# Side-chain requirements of a minibinder against a YqgE/AlgH family protein

The site addressed on this Bacteroidota YqgE/AlgH family protein posed a mixed chemical problem. Hydrophobic side chains from a helix, strands and loops lay beside lysine and glutamate residues, so a binder had to cover a nonpolar patch while accommodating charges of both signs.

Target sequence: MIPTRGKVLISEPFLPDPNFSRTVILITDHEDHGTVGFVLNQKTDFAVNMLLKELPNVNSTVFQGGPVDLESFNFIHSYGHITGAIEISNNLYWNGDFKQIQDELKDGSLDANNFKFFIGYSGWAPGQLAAELAEKSWIVGELESNYILSSEKEDKDLWKHAIRGIGGEDSLLANSPLDPNLN

Starting 64-residue minibinder: DLRDYIERTEGGDVDLDQYVEVGDNRYRREFEAEEDGETYHVTIVVFPIIDDPSRFLVLIQIRR

This is the structural model for those sequences.
């Protein structure tokens, strides 16, 4: 499967880098200038209204999307009417006009449960993702928008779900213990 | 290792006077550190917790 906008990167079960063990990354941009993604299953302990003064009524959990631009907020959501929002896949959008999002969350016309909120992002330089795929660091897969937007799955449960969606030998890896020496 | 050292020294008592405000309620500090003869660029971003300003979310990026 070729990596494109709206696909996910699913970490191999025994990656040596602990920062990406059992991670699922949504690709939001994949062009000649590089790739941008957000780690879907790395929660912080903080709600949006604890970190961002502009959204005082949003108590959704903030996720750490990656190590790049650590002060930036990004939003993935299901609202295609938001001006400037970038379509990722069916029913999945990236960002959009912040004032509109702020106002419409405040007046209740947007449901924060249809958003996922990120600080930082994951970035790949041109050719970097292709090299990592050639090294078998990632499996390219798909997730439905409700799994992408869900904040209720534990980190490993989302990874297991995503890797089971691949099928074959890779789905058998989802049931393997974390420590390969226990087998 | 370098990350563990920085987390212990910078994640405890945050002194915002050492940081530059880079957004509403967001603070950034950059410096260089050495480990095993290699120079690393460290970026630390802190978010004071709005309801409890004695608490901070501390984010650390280390790059060569």

All structures and effects on binding described here came from computation, and none was measured experimentally. At each step, mutations were made in the working design, meaning the best binder found up to that point.

## The binder loop facing the target helix

Step 1 introduced I49->F/I60->V. Binder loop residue I49 had rested against target F46 and M50, while I60, on strand 4, only grazed target L70. The predicted affinity was compromised, and the starting design was retained. F49 reached target L51 as well as the earlier partners, and packing against target K53 passed from binder N25 to D24. The ring may have displaced the binder somewhat, although its effect was not separated from that of V60.

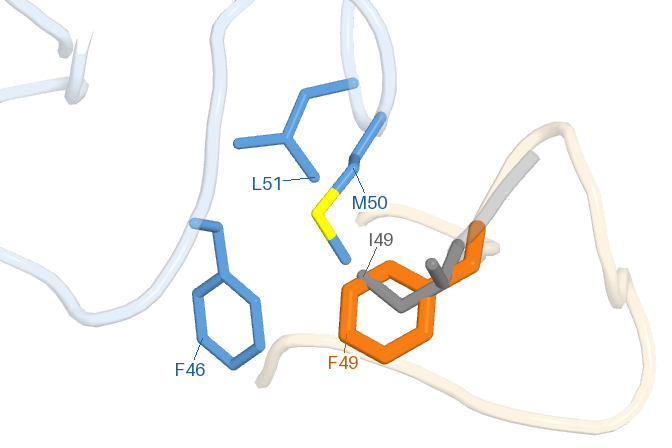
I49->F beside target F46, M50 and L51, with the old side chain in gray, the new one in orange and target residues in blue. Only one of the repeated predictions is pictured each time, with dashes for its possible hydrogen bonds; only those that persist from model to model count as bonds in the text.

Step 2 tested I50->M/F56->Y. Binder I50 had formed a backbone-to-backbone hydrogen bond with target M50 and lain along target M50, L51, L52 and K53; F56, on strand 4, had only brushed target F46. For binding the target, the pair was predicted to be strongly detrimental and was discarded. No reliable bound arrangement emerged. Flexible methionine may have supported the loop less well, but there were no dependable contacts to confirm this.

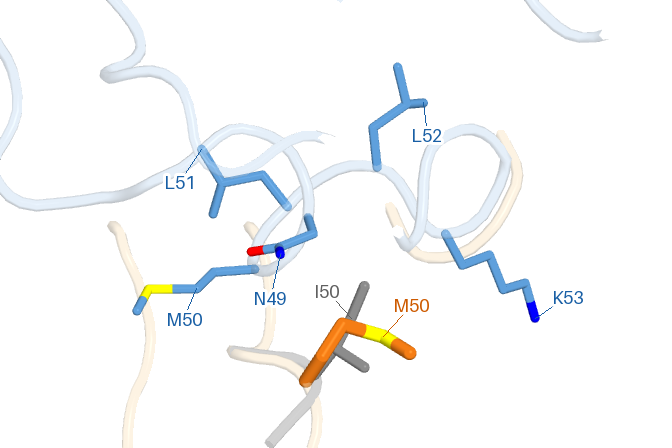
Binder I50->M with target residues N49 through K53.

In step 3, I49->Y/I50->F placed aromatic rings at adjacent loop positions that together had covered target F46 and the stretch from M50 to K53. Compared with the working design, this binder showed a large loss of computed affinity and was set aside. Its placement was uncertain. Two bulky rings plausibly crowded a loop whose backbone had to approach the target closely.

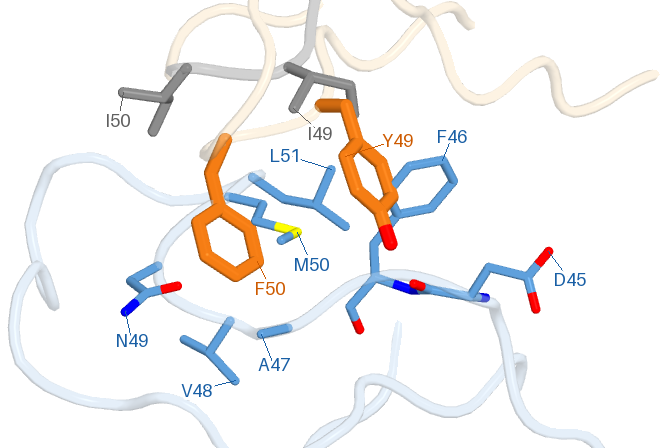
I49->Y/I50->F laid onto the earlier design's pose, near target F46, M50 and L51.

Step 4 combined N25->D/I50->S. Binder N25, in another loop, had leaned on target K53, which I50 also touched. The mutations made the binder bind far worse in the prediction and were not kept. The complex could not be modelled with confidence. Serine presumably gave up much of the nonpolar packing, and any attraction between the new aspartate and the target lysine did not compensate.

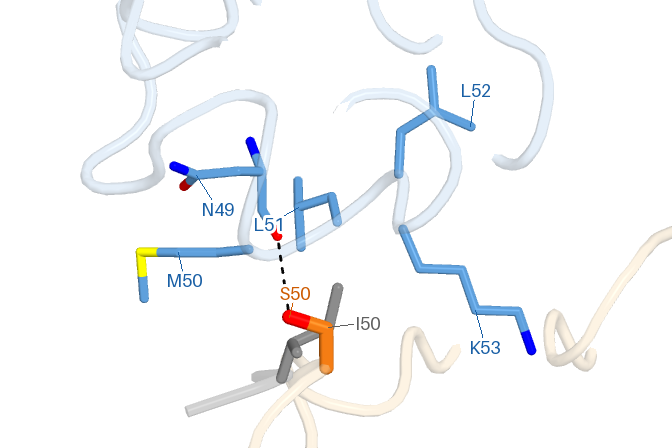
Binder I50->S alongside target N49, M50, L51, L52 and K53.

Step 5, I50->V/L59->F, shortened the loop residue lying along target M50 to K53 and enlarged a strand 4 residue that had contacted target L70 and I119. Once both were introduced, the design became a much weaker predicted binder and was rejected. With no trustworthy pose, lost packing at binder position 50 and crowding at position 59 both remained possible causes.

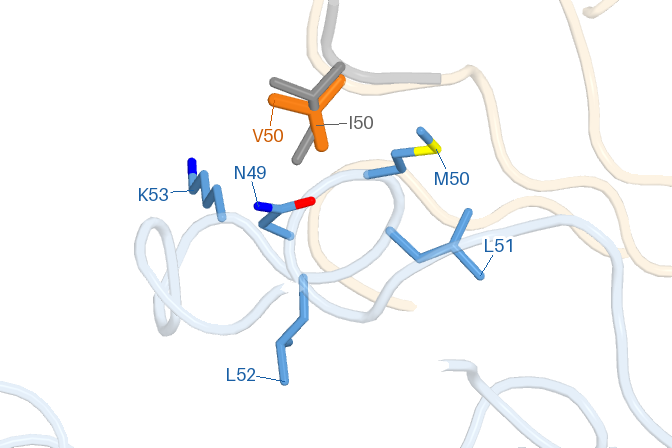
Binder I50->V and the target segment from N49 to K53.

Step 6 trimmed two side chains with I49->V/Q61->N. Binder I49 had touched target F46 and M50, and Q61, on strand 4, had rested on target P67 and hydrogen-bonded to its backbone. The pair gave an improved predicted affinity, and this variant became the working design. V49 kept the same partners, N61 stayed against P67 without the hydrogen bond, and binder L57 gained contact with target T44. Shorter side chains may have let the sheet settle more favorably, though neither mutation could be credited alone.

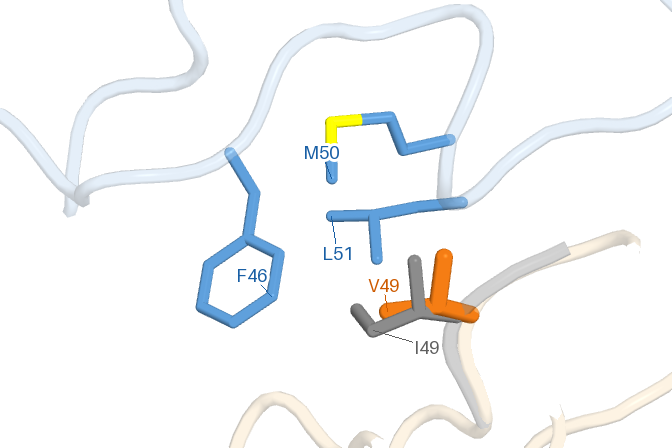
I49->V next to target F46, M50 and L51.

Step 7 examined V20->E/I50->L. Binder V20, on strand 1, had no persistent target contact, whereas I50 lay along target M50 to K53. As far as modelled binding went, the pair was about neutral, so the working design stood. E20 also lacked a steady partner, and L50 preserved both the packing and the backbone hydrogen bond. Binder N25 gained a hydrogen bond to the backbone of target L51, and binder R26 touched target F73. Leucine thus appeared to be an adequate substitute, although the added contacts brought no net advantage.

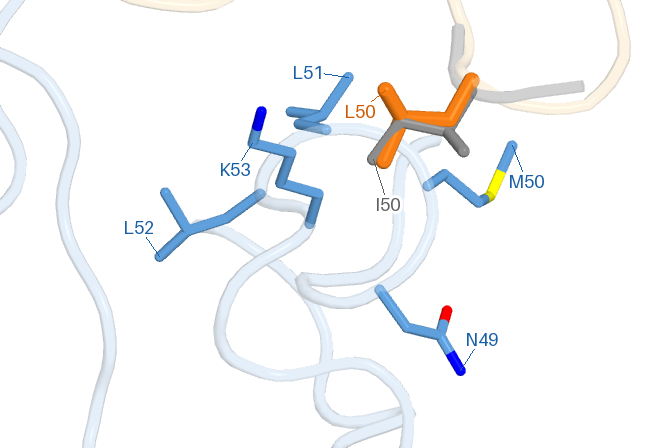
Binder I50->L beside target N49 through K53.

## The charged edge and the sheet face

Step 8 introduced D24->G/R26->Q. Binder loop residue D24 had packed against target K53 and formed a salt bridge with it, while sitting near the like charge of target E54. R26, on strand 2, had lain against target E71 and hydrogen-bonded to its backbone. Relative to the working design, the variant showed a large loss of predicted affinity and was dropped. G24 made no lasting contact, and Q26 touched E71 without the hydrogen bond. Losing these polar links probably outweighed any relief of repulsion from E54.

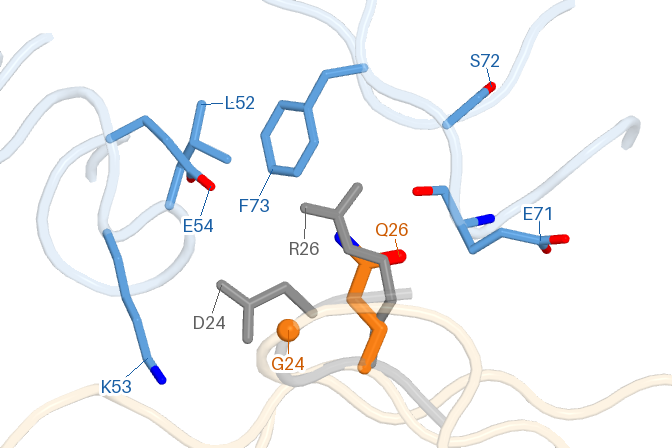
D24->G/R26->Q with target K53, E54, E71 and F73.

Step 9, D24->E/T43->D, lengthened the acid paired with target K53 and put a charge on strand 3, where T43 had marginal contact with target L70. These mutations made the binder bind worse by computation and were not adopted. E24 still touched K53 and remained near target E54, but the salt bridge was gone; D43 stayed peripheral. The extra methylene seemingly misplaced the carboxylate, keeping the repulsion while sacrificing the ion pair.

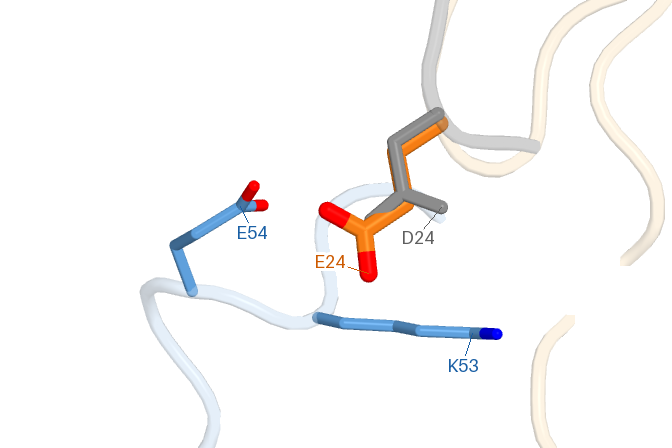
D24->E near target K53 and E54.

In step 10, R26->M/L59->F replaced the arginine bonded to the backbone of target E71 and the leucine against target L70 and I119. With these in place, the design was expected to be a far weaker binder and was discarded. No dependable pose was obtained. A methionine side chain cannot donate arginine's hydrogen bond, and F59 had now appeared in two heavily penalized variants, which suggested limited room there without proving it.

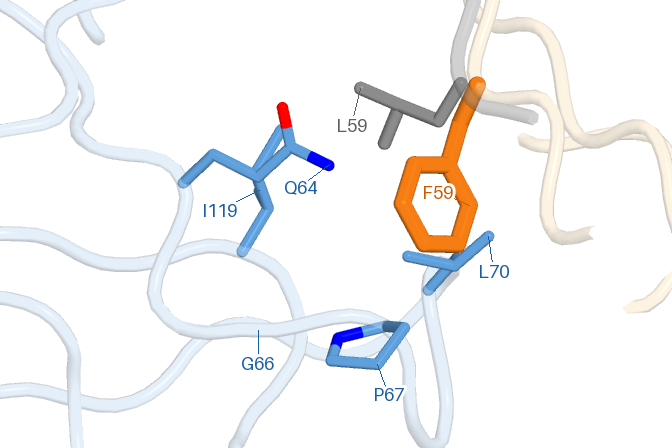
L59->F superimposed on the earlier design's pose, among target Q64, P67, L70 and I119.

Step 11 tested F47->R/V49->W. Binder F47, on strand 3, had nestled among target L51, E71, F73 and I119, and V49 had met target F46 and M50. The resulting predicted affinity was severely compromised, and neither mutation was kept. The binding geometry was unresolved. Burying a charge in largely nonpolar surroundings was probably costly, and tryptophan followed phenylalanine and tyrosine as an aromatic residue at binder position 49 in a disfavored variant.

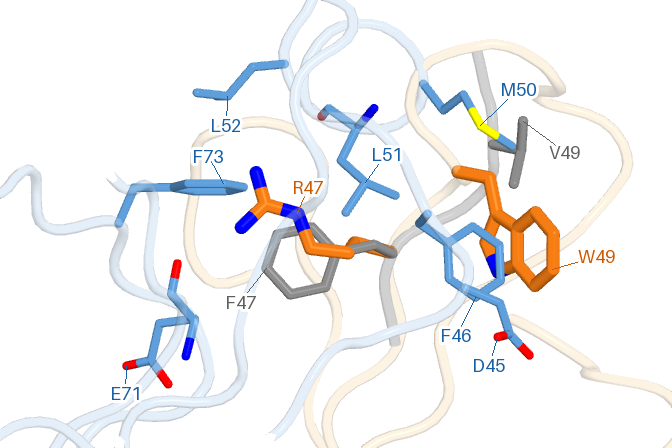
F47->R/V49->W laid onto the earlier design's pose, with target F46, M50, L51, E71 and F73.

Step 12 made D24->Y/L57->T. Binder D24 had paired with target K53, and L57, on strand 4, had contacted target T44, F46 and L51. For predicted binding, the combination was highly detrimental, leaving the working design unchanged. The variant could not be positioned reliably. Tyrosine lacks the charge for a salt bridge and threonine offers less hydrophobic surface than leucine, so either could have contributed.

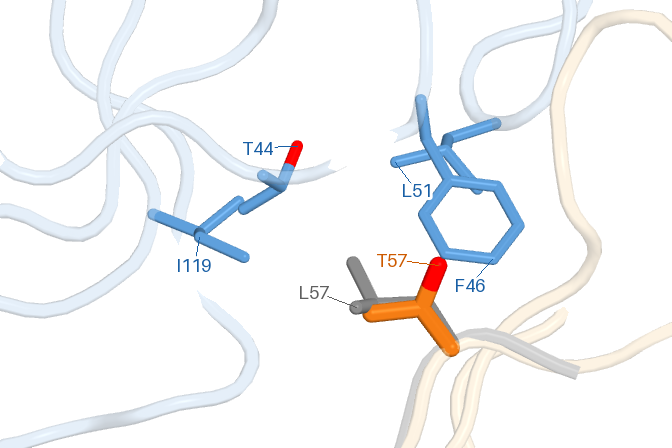
L57->T overlaid on the earlier design's pose, beside target T44, F46, L51 and I119.

Step 13 introduced R28->H/R55->W. Binder R28, on strand 2, had formed a salt bridge with target E71, while loop residue R55 had only skimmed target F46 and M50. Against the working design, this binder showed a steep loss of modelled affinity and was rejected. It adopted a different pose, in which H28 had no stable partner and W55 lay against target F46 and L51. The missing ion pair and the new hydrophobic contact may together have drawn the binder into a poorer orientation.

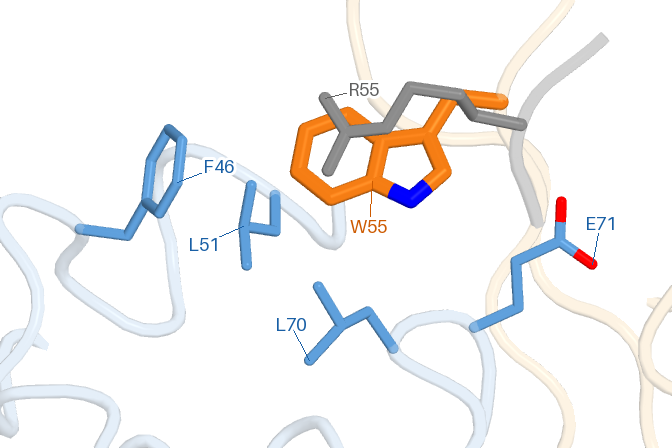
R55->W with target F46, L51, L70 and E71, the old binder being laid onto the new pose.

Step 14, R28->T/I60->V, again replaced the partner of target E71, together with the strand 4 residue that lightly touched target L70. The pair was predicted to make the binder bind worse and was not carried forward. T28 made no consistent contact, V60 remained marginal, and binder R26 picked up target F73. Loss of the salt bridge was the likeliest explanation, although V60 had also been present in the decline at step 1.

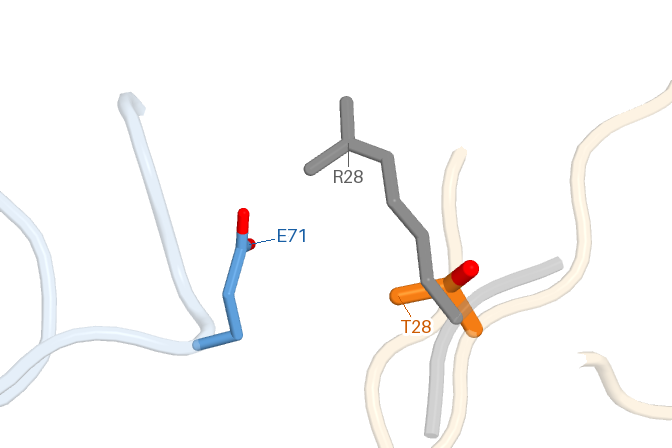
R28->T opposite target E71.

Step 15 made two conservative exchanges, R28->K/L57->I, at the salt bridge to target E71 and the contact with target T44, F46 and L51. Once they were introduced, the design became a much weaker binder in the calculation and was set aside. No convincing complex was found. Charge and hydrophobicity alone were apparently insufficient: lysine lacks arginine's forked hydrogen-bonding group, and isoleucine branches closer to the backbone than leucine.

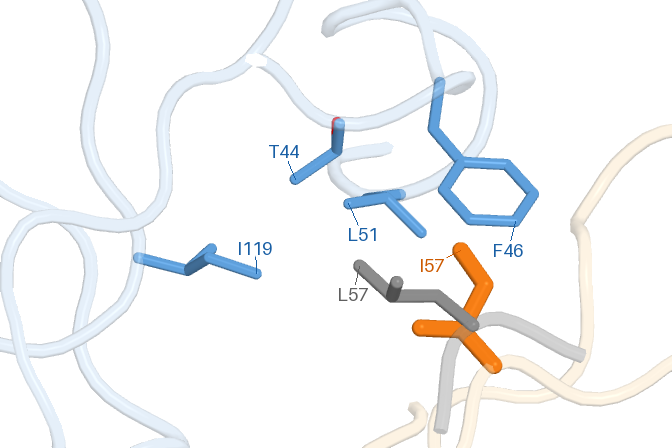
L57->I among target T44, F46, L51 and I119.

## Strand 3 and its adjoining loop

Step 16 combined P48->Q/I50->L. Binder P48, at the end of strand 3, had scarcely contacted target M50, while I50 supplied the backbone hydrogen bond to M50 and the packing along target M50 to K53. Introduced together, the mutations improved the predicted affinity and entered the working design. Q48 remained peripheral, L50 retained the interactions of isoleucine, and binder N25 again hydrogen-bonded to the backbone of target L51. That bond had also appeared in the neutral step 7, so the contacts did not explain the gain. Removing proline may have relaxed the loop, or E20 may have masked a benefit of leucine earlier.

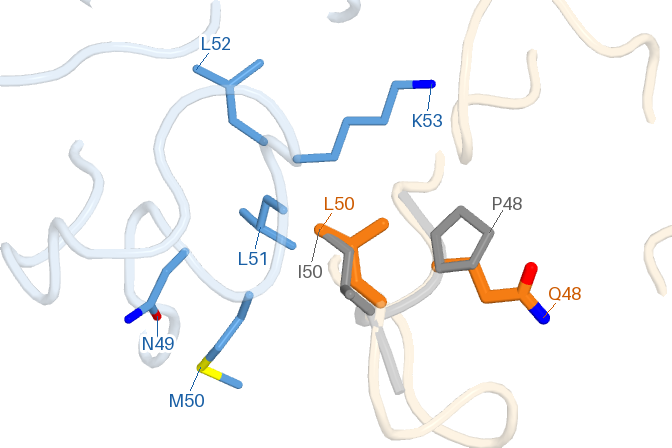
Binder P48->Q/I50->L along target N49 through K53.

Step 17 tested V45->L/F47->L on strand 3. Binder V45 had touched target L70 and E71, and F47 had spanned target L51, E71, F73 and I119. For binding, the pair was computed to be strongly detrimental and was not retained. L45 kept its partners, but L47 reached only L51 and I119, and binder R55 lost the contact it had by then formed with target F46. Leucine probably could not replace the reach of the ring or its aromatic packing with F73, though crowding by L45 was not excluded.

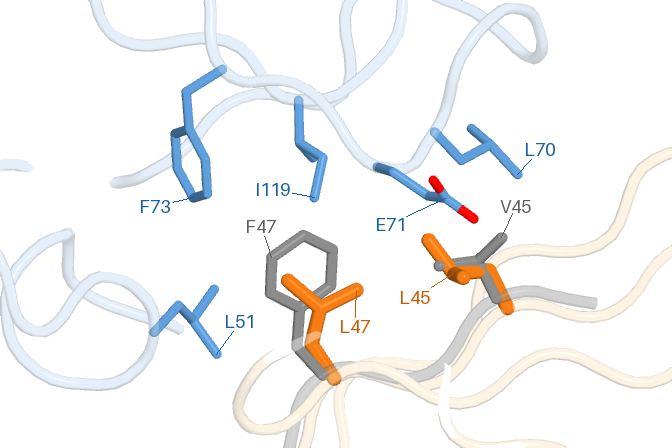
V45->L/F47->L with target L51, L70, E71, F73 and I119.

## The interface as a whole

The best design was that of step 16, carrying P48->Q/I49->V/I50->L/Q61->N. It was predicted to bind far better than the starting design, and its interface was modelled with confidence.

Final sequence: DLRDYIERTEGGDVDLDQYVEVGDNRYRREFEAEEDGETYHVTIVVFQVLDDPSRFLVLINIRR

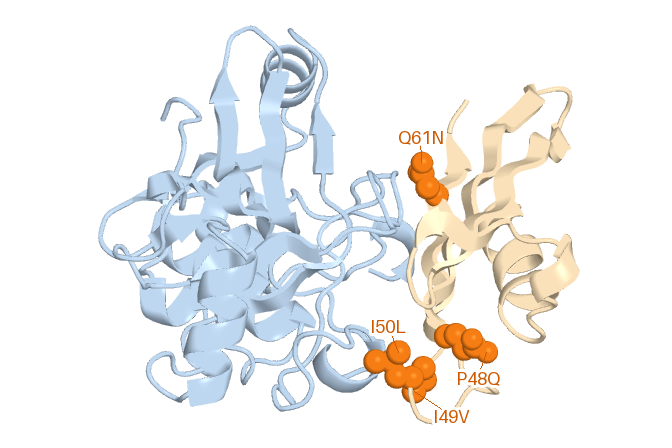
The final complex, with the target in pale blue, the binder in pale orange and side chains differing from the start as orange spheres.

The predictions favored a closely fitted hydrophobic center, with the caveat that mutations were only ever compared in pairs. On the binder, this meant aromatic F47 against target L51, F73 and I119, flanked by aliphatic V45, L57 and L59. In the binder loop, they favored compact V49 and leucine or isoleucine at position 50, with its backbone bonded to target M50. Binder Q48 and N61 accompanied the gains at the periphery.

At the charged edge, the favored binder paired D24 with target K53, R26 with the backbone of target E71, and R28 with that glutamate's side chain. The predictions argued against aromatic residues at binder positions 49, 50 and 59, against polar or charged replacements in the hydrophobic center, and against assuming that a side chain of the same charge would preserve a salt bridge.